The target is a RelE/ParE family toxin from a type II toxin-antitoxin system of Bacteroidota, possibly a single domain of the protein. Its binding site is a largely helical surface bordered by a strand near the N terminus.

Target sequence: MYSLNIRLLAKEDIQEIVDYYDEKVPTVTDKFLTALFSDIELLKKNPLLFEKKYRDTRVRFMKHFPFGVHYRLVNNKVEILAVLHTSRNPKIWEER

Starting nanobody: EVQLVESGGGLVQAGGSLRLSCVASGITIGDNVMAWYRQPPGNERDWVATIGENIELYADSVKGRFTVSRDNAKNTLYLQMNSLEPEDTATYYCWDFNNKIWGQGTLVTVSS

Predicted starting complex, target first:
């Protein structure tokens, strides 16, 4: 299992999503967090499971939520770069 | 066998502070994603805060007042609760996202 680093902007992405659900649909917050951390656990075990989408960055599209977890494998560390809504323009991903 | 045991609940006046503990056995909490939930009397269980390897997340209602932390040497999860309000009255539970295990809960009552 690889070590994990969640970059500051990714932490902010996650908190913003949680803030949105907690305000609008609080019963969904728990489900989102469970799914997110289950996906992060999968990435820590199998970081090469998903293909590269841009540069060295890979994306895990969450199964039941409209977000992608953008990550990179660097020196035996899974780095979470961003958690972004899947409808956003892919060029915006590269700017992160 | 995995077990989570909460403690530190009690009666406190509004504006006061309280520190909850959740002692784990059968797991190493430093490896897991852990959370605090609370269930106000007669209501559904609400998410409060989550701590992972290098992330802490808070419900909007507790931001700036509550701090989640852990001491891996003691295998213990903490919730520091400051500036308590009557709306914080609830049974507080710890949760392990990896093992999907709840603790037994500890009652916090905030009087006005």
């Amino acid at each position: 299992m690889y070590s994990l680093n969640i970059r500051l902007l990714a932490k902010e992405d996650i908190q913003e999503i949680v803030d949105y659900y907690d305000e609008k649909v609080p019963t969904v917050t728990d489900k989102f967090l469970t799914a997110l951390f289950s996906d992060i656990e999968l990435l820590k075990k199998n970081p090469l499971l998903f293909e590269k989408k841009y540069r060295d960055t890979r994306v895990r599209f969450m199964k039941h939520f409209p977000f992608g977890v953008h990550y990179r494998l660097v020196n035996n560390k899974v780095e979470i770069l961003a958690v972004l809504h899947t409808s956003r323009n892919p060029k915006i991903w590269e700017e992160r | 066998e995995v077990q989570l045991v909460e403690s530190g609940g009690g009666l406190v006046q509004a504006g006061g502070s309280l520190r909850l503990s959740c002692v784990a056995s059968g797991i190493t909490i430093g490896d897991n994603v852990m959370a605090w939930y609370r269930q106000p009397p007669g209501n559904e269980r609400d998410w409060v805060a989550t701590i992972g390897e290098n992330i802490e997340l808070y419900a909007d209602s507790v931001k700036g007042r509550f701090t989640v932390s852990r001491d891996n040497a003691k295998n213990t999860l903490y919730l520091q609760m400051n500036s308590l309000e009557p709306e914080d009255t609830a049974t507080y539970y710890c949760w392990d996202f990896n093992n999907k295990i709840w603790g037994q809960g500890t009652l916090v009552t905030v009087s006005s």

Numbering is sequential along each chain, not by an antibody scheme. All structures and effects on binding here are computational predictions, not measurements.

The binder starts with CDR2 lying along target L4, I6, I14 and F37. Its framework residues Y37, W47 and K63 meet target D30, L33 and D19, respectively. Each variant is made from, and compared with, the best design so far, called the parent.

## Variant 1: G30S+F97D

Binder G30 in CDR1 has no stable contact, while F97 in CDR3 rests against target L33 and T34. Once G30S+F97D is introduced, the nanobody is predicted to bind more tightly, and this variant becomes the parent.

S30 stays clear of the target and D97 only grazes T34. Binder L57 now reaches target L33, perhaps compensating for the lost ring, but the contacts do not explain the gain.

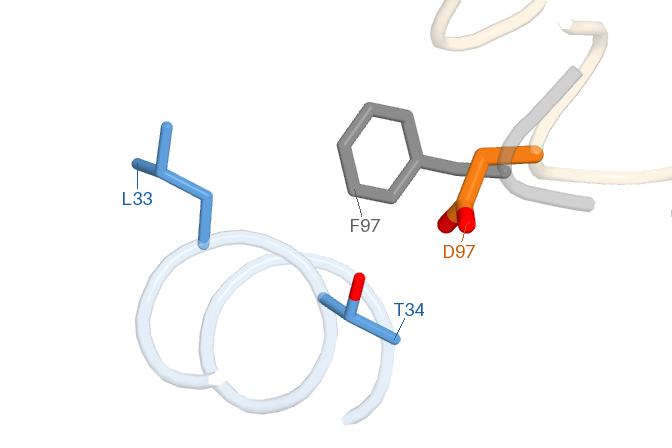
F97D beside target L33 and T34, with the old side chain gray, the new one orange and target residues blue. Dashes in these pictures mark polar contacts in a single prediction; the text follows the consensus of the predictions, so the two can differ.

## Variant 2: E53R+Y58V

In CDR2, E53 packs against target L4 and forms a salt bridge with K44, while Y58 brushes target Q15, V18 and D22. In silico, affinity declines sharply, and the parent stays.

No reliable binding pose emerges. Arginine would put a positive charge beside target K44, a plausible source of repulsion.

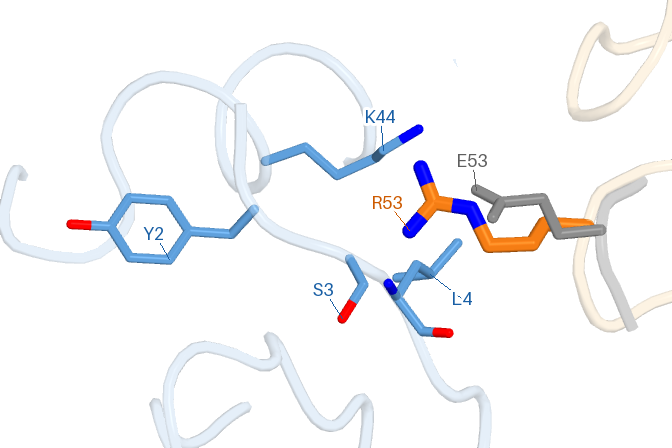
E53R superposed on the parent's pose, near target L4 and K44.

## Variant 3: E53Y+Y58L

The same positions change, again removing the salt bridge to target K44. This form is predicted to grip the target more tightly and becomes the parent.

Y53 lies against target L4, F37, I40 and K44 and hydrogen-bonds to E41, while L58 remains peripheral. Covering this largely nonpolar patch with a ring is probably worth more than an exposed ion pair.

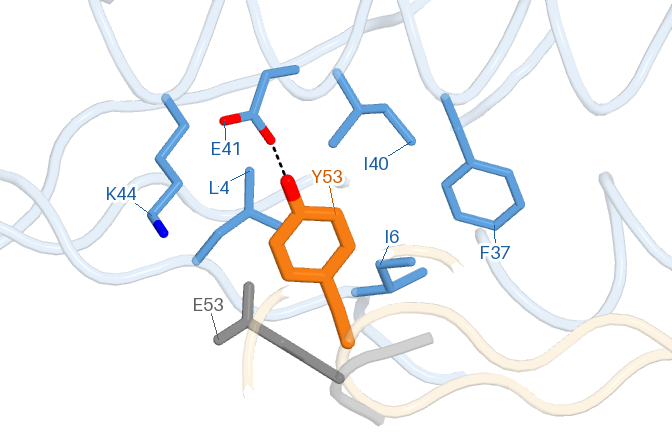
E53Y among target L4, F37, I40, E41 and K44.

## Variant 4: G52I+I55Y

Binder G52 lies just within reach of target I6 and F37, and I55 nestles among target I6, K11, I14 and F37. The variant is predicted to bind far worse and is dropped.

I52 meets target F37 and Y55 hydrogen-bonds to Q15, but the binder shifts, and its Y37 loses hold of target D30. Two larger side chains probably overfill the space.

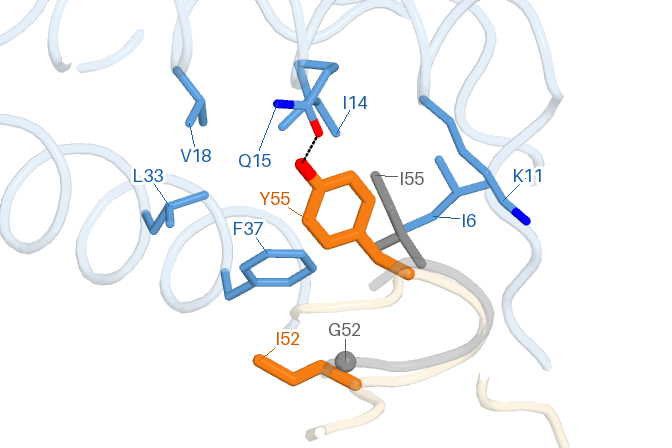
G52I+I55Y near target I6, K11, I14, Q15 and F37.

## Variant 5: D31N+D97N

Binder D31 and D97 make only glancing contact with target K44 and T34, respectively. Turning both into amides is likely to be highly detrimental to binding, so neither is kept.

The complex has no dependable pose. One or both negative charges may matter, although such light contacts do not account for the effect.

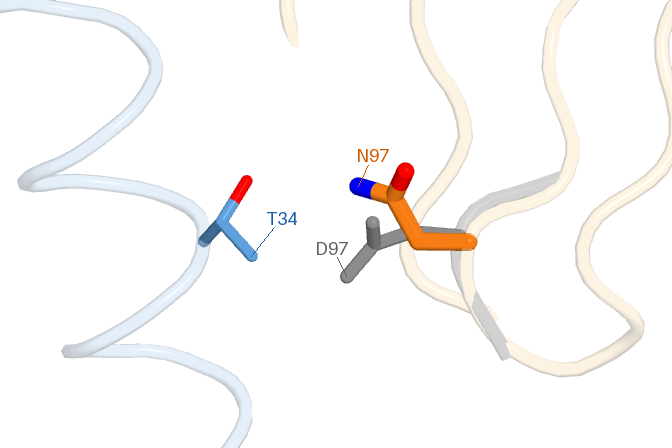
D97N superposed on the parent's pose, beside target T34.

## Variant 6: G52A+Y53F

Binder G52 skims target I6 and F37, while Y53 covers the patch around target L4 and hydrogen-bonds to E41. On this prediction, the pair makes binding stronger, and both are carried forward.

A52 packs against target F37, and binder L57 regains contact with it. F53 gives up the hydrogen bond but touches target L4, I6, F37, I40 and E41. An added methyl group and a less polar ring plausibly tighten the fit, though their contributions cannot be separated.

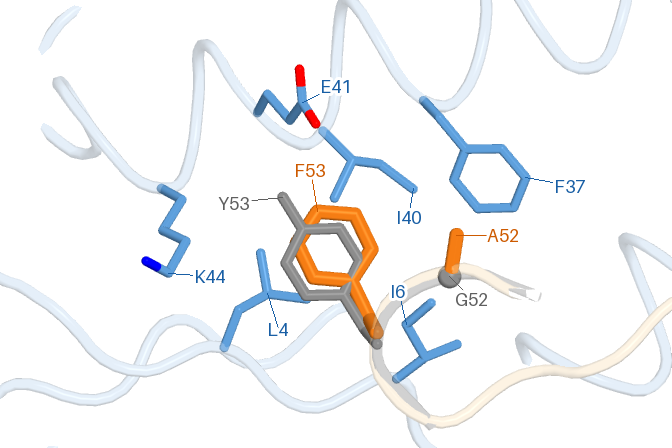
G52A+Y53F with target L4, I6, F37, I40 and E41.

## Variant 7: T50S+E56Q

Binder T50 leans on target F37, whereas E56 has no lasting contact. With these replacements, the nanobody becomes a much weaker binder in the prediction, and the parent is retained.

No convincing pose is found. Serine lacks the methyl group that may support target F37, but the charge lost at binder position 56 could also matter.

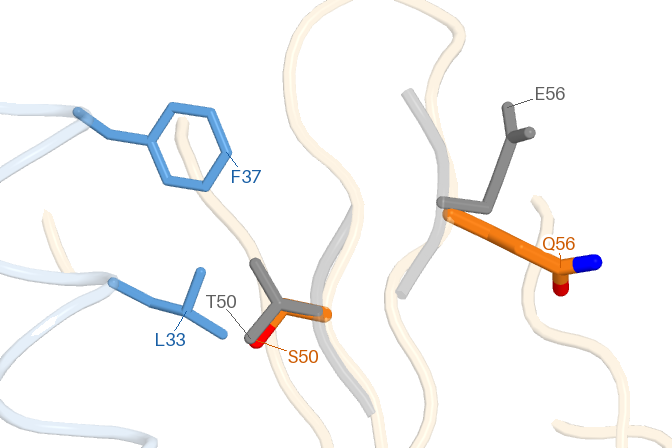
T50S+E56Q superposed on the parent's pose, with target L33 and F37.

## Variant 8: I55L+D97Y

Binder I55 sits among target I6, K11, I14 and F37, and D97 grazes target T34. Computed affinity falls steeply, so the variant is set aside.

L55 keeps the same neighbors, and Y97 packs against target L33 and T34. However, binder L57 loses target L33, and W47 loses target D30. The new ring or leucine's different branching may disturb the surrounding fit.

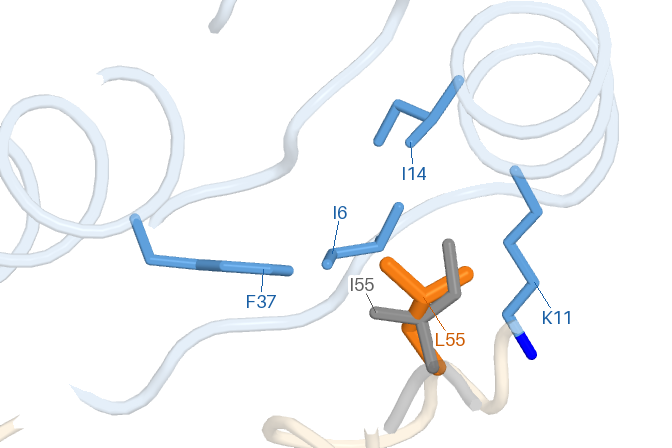
I55L among target I6, K11, I14 and F37.

## Variant 9: N54S+L58Y

Binder N54 hydrogen-bonds to target N5 and the I6 backbone, and through its own backbone to target K11. L58 sits at the rim. This form is expected to grip less tightly and is not kept.

S54 scarcely reaches target I6 and loses those bonds, while the Y58 backbone gains one to target Q15. Serine is probably too short to fasten the loop to the target's strand.

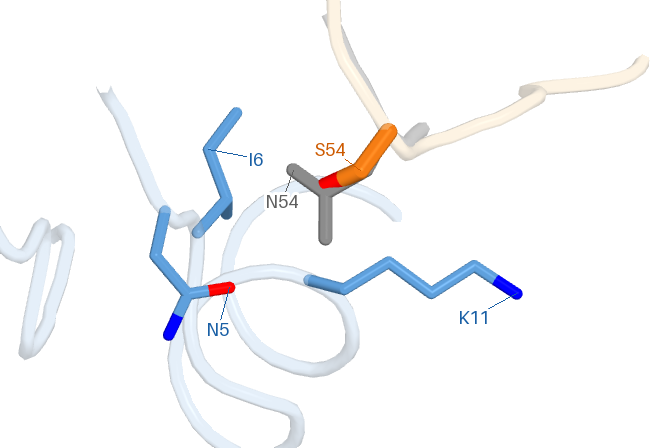
N54S beside target N5, I6 and K11.

## Variant 10: D31R+F53V

Binder D31 brushes target E41, and F53 spans target L4, I6, F37, I40 and E41. Predicted binding is far worse, leaving the parent in place.

R31 lies near target K44, and V53 retains only a light touch on L4. Valine appears too small to cover the patch, and the charge reversal may add to the cost.

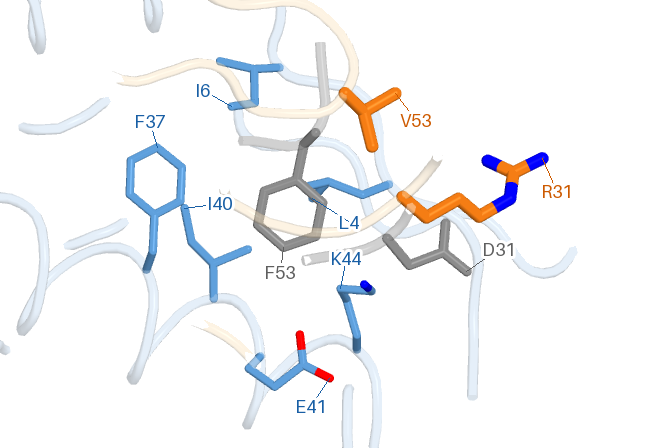
D31R+F53V near target L4, F37, I40, E41 and K44.

## Variant 11: D31Q+L58V

Binder D31 is at the fringe of target E41, and L58 at the fringe of target Q15, V18 and D22. The pair is likely neutral for binding, and the parent stays.

The new residues keep the same faint contacts. This tolerance points toward E53R as the trouble in variant 2 and D97N in variant 5, though neither is tested alone.

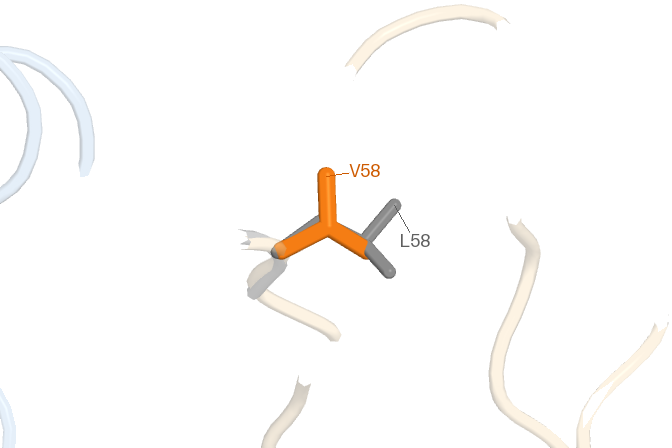
L58V, with no target residue close enough to be drawn.

## Variant 12: F53T+N54E

Binder F53 covers the nonpolar patch, and N54 bonds to the adjoining target strand. On this prediction, replacing both makes binding much weaker, and the variant is discarded.

T53 only skims target L4 and I6. E54 preserves the bonds to target I6 and K11 but not N5. Lost ring packing is a likely cause, perhaps compounded by the missing bond.

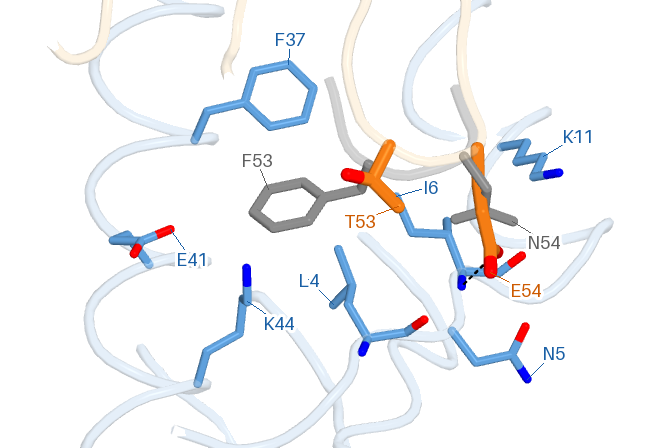
F53T+N54E near target L4, N5, I6, K11 and F37.

## Variant 13: L58F+N98T

Binder L58 has little contact, while N98 in CDR3 hydrogen-bonds to target E41. The modelled binder is neither tighter nor weaker, so the parent is unchanged.

F58 remains at the rim, and T98 also bonds to target E41. A hydroxyl can apparently stand in for the amide in this setting.

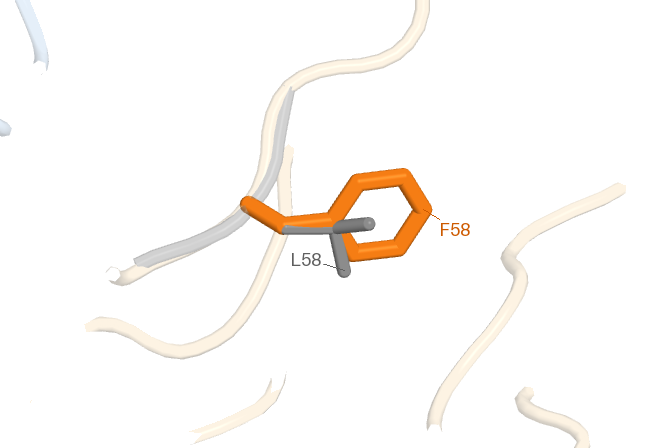
L58F, with no target residue near enough to be shown.

## Variant 14: I55V+L57F

Binder I55 and L57 both pack against target I14 and F37, with L57 also touching Q15 and L33. In silico, affinity drops markedly, and neither replacement is retained.

V55 no longer reaches target I14, while F57 extends to K11. Binder T50 loses target F37, and N54 loses its bond to target K11. Shrinking one side chain and enlarging the other seems to spoil their fit.

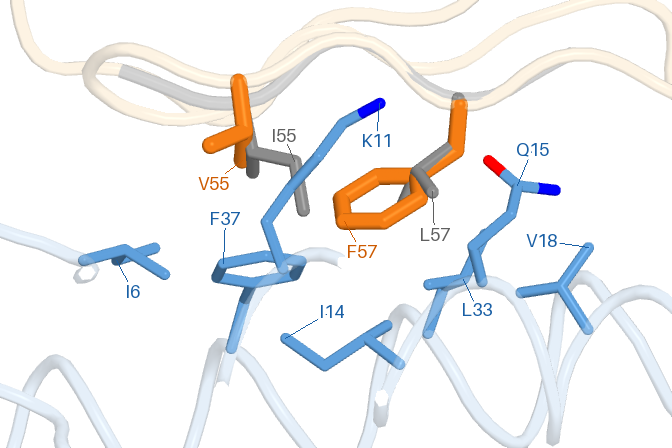
I55V+L57F with target I6, K11, I14, Q15, L33 and F37.

## Variant 15: L57G+A59L

Binder L57 lies between target I14, Q15, L33 and F37, while A59 just reaches target D22. This form is predicted to grip far less tightly and is dropped.

Its pose cannot be placed with confidence. Glycine would leave a hydrophobic cavity, and leucine may crowd target D22.

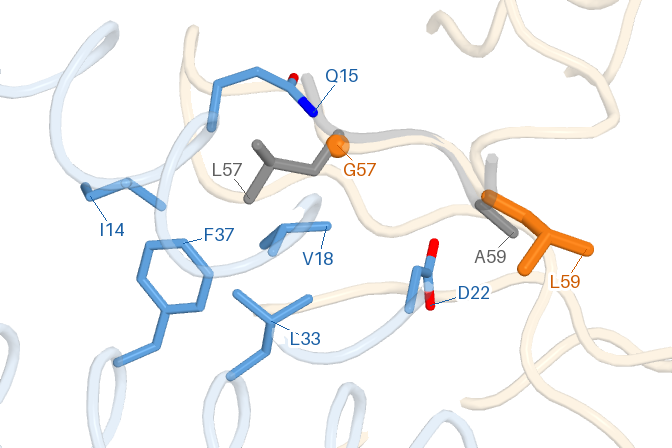
L57G+A59L superposed on the parent's pose, near target I14, D22, L33 and F37.

## Variant 16: E56T+N98R

Binder E56 has no persistent contact, and N98 bonds to target E41. The variant is expected to bind much worse, so the parent stands.

Neither new residue engages the target steadily. The binder shifts, and its Y37 and W47 leave target D30. Arginine may be too long for the space, but removing E56, as in variant 7, could also be responsible.

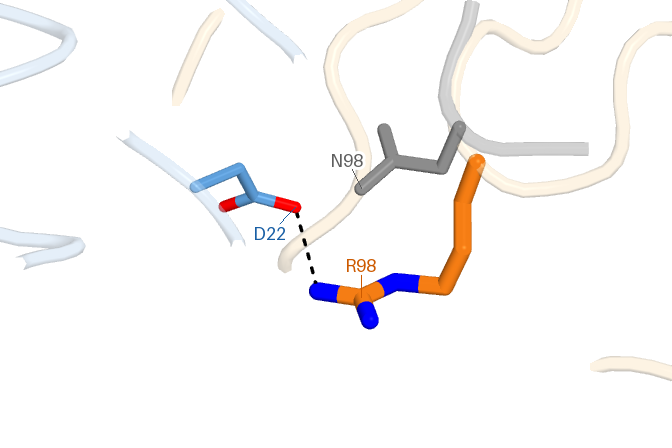
N98R near target D22, with the parent superposed on the variant's pose.

## Variant 17: A52S+F53Y

Binder A52 and F53 both press on target F37. Adding a hydroxyl to each is likely detrimental to binding, and the parent is kept.

S52 still meets target F37, but Y53 loses I6, F37 and E41, lying against L4, I40 and K44. Consistent with variant 6, this region seems to prefer the less polar pair.

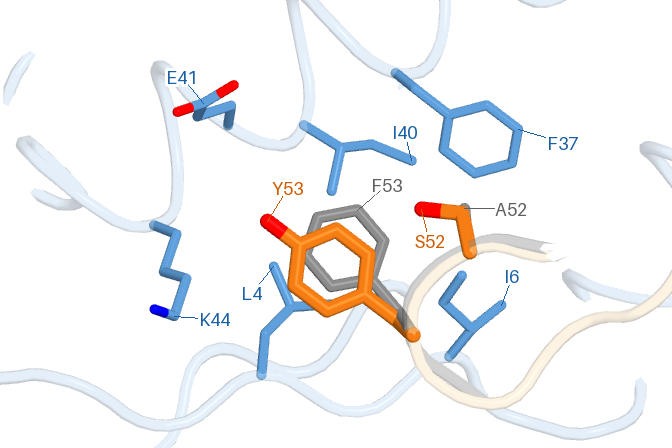
A52S+F53Y with target L4, F37, I40, E41 and K44.

## Variant 18: F53L+N98T

Binder F53 reaches from target L4 across to E41, the residue to which binder N98 bonds. On this prediction, the replacements make binding far weaker, and they are not adopted.

L53 touches only target L4 and I6, and T98 loses the bond to target E41. Since N98T is tolerated in variant 13, F53L is the likelier cause: leucine is hydrophobic but lacks the ring's breadth.

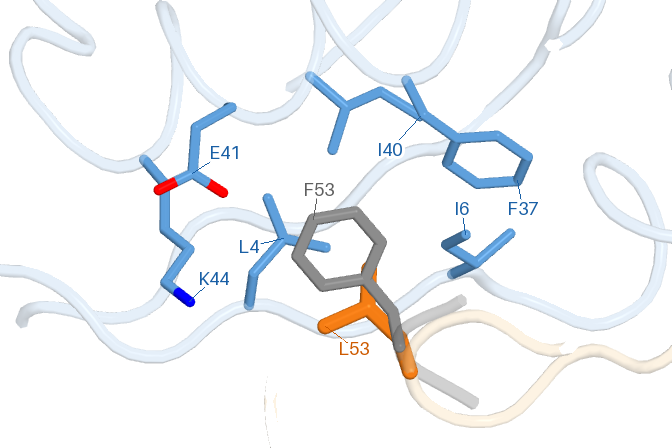
F53L near target L4, I6, F37, I40 and E41.

## What the target wants

The best design is variant 6, which carries G30S+G52A+E53F+Y58L+F97D relative to the start. It is predicted to bind far better than the starting nanobody, with a confidently modelled interface.

Final sequence: EVQLVESGGGLVQAGGSLRLSCVASGITISDNVMAWYRQPPGNERDWVATIAFNIELLADSVKGRFTVSRDNAKNTLYLQMNSLEPEDTATYYCWDDNNKIWGQGTLVTVSS

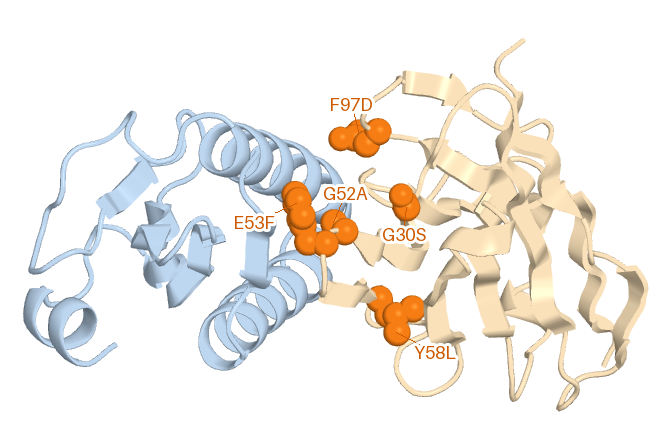
The final complex, with the target pale blue, the binder pale orange and side chains that differ from the start as orange spheres.

The predictions favor close nonpolar packing around target F37, supplied by binder V33, T50, A52, F53, I55 and L57. Binder position 53 does best with an aromatic ring, preferably phenylalanine, alongside a small alanine at 52. Positions 55 and 57 are best left as isoleucine and leucine.

Polar contacts surround this core. Binder N54 fastens to the target's strand, and N98 donates a hydrogen bond to target E41. In the framework, never varied here, Y37 bonds to target D30, K63 pairs with target D19, and W47 covers target V18, T29, D30 and L33. Binder position 58 accepts several hydrophobic side chains.

The predictions argue against small, aliphatic or positive residues at binder position 53, a shortened side chain at 54, and resizing the residues of the core. They also favor keeping binder E56 and D97 despite their scant contact, although those positions, like all the others, are only tested in pairs.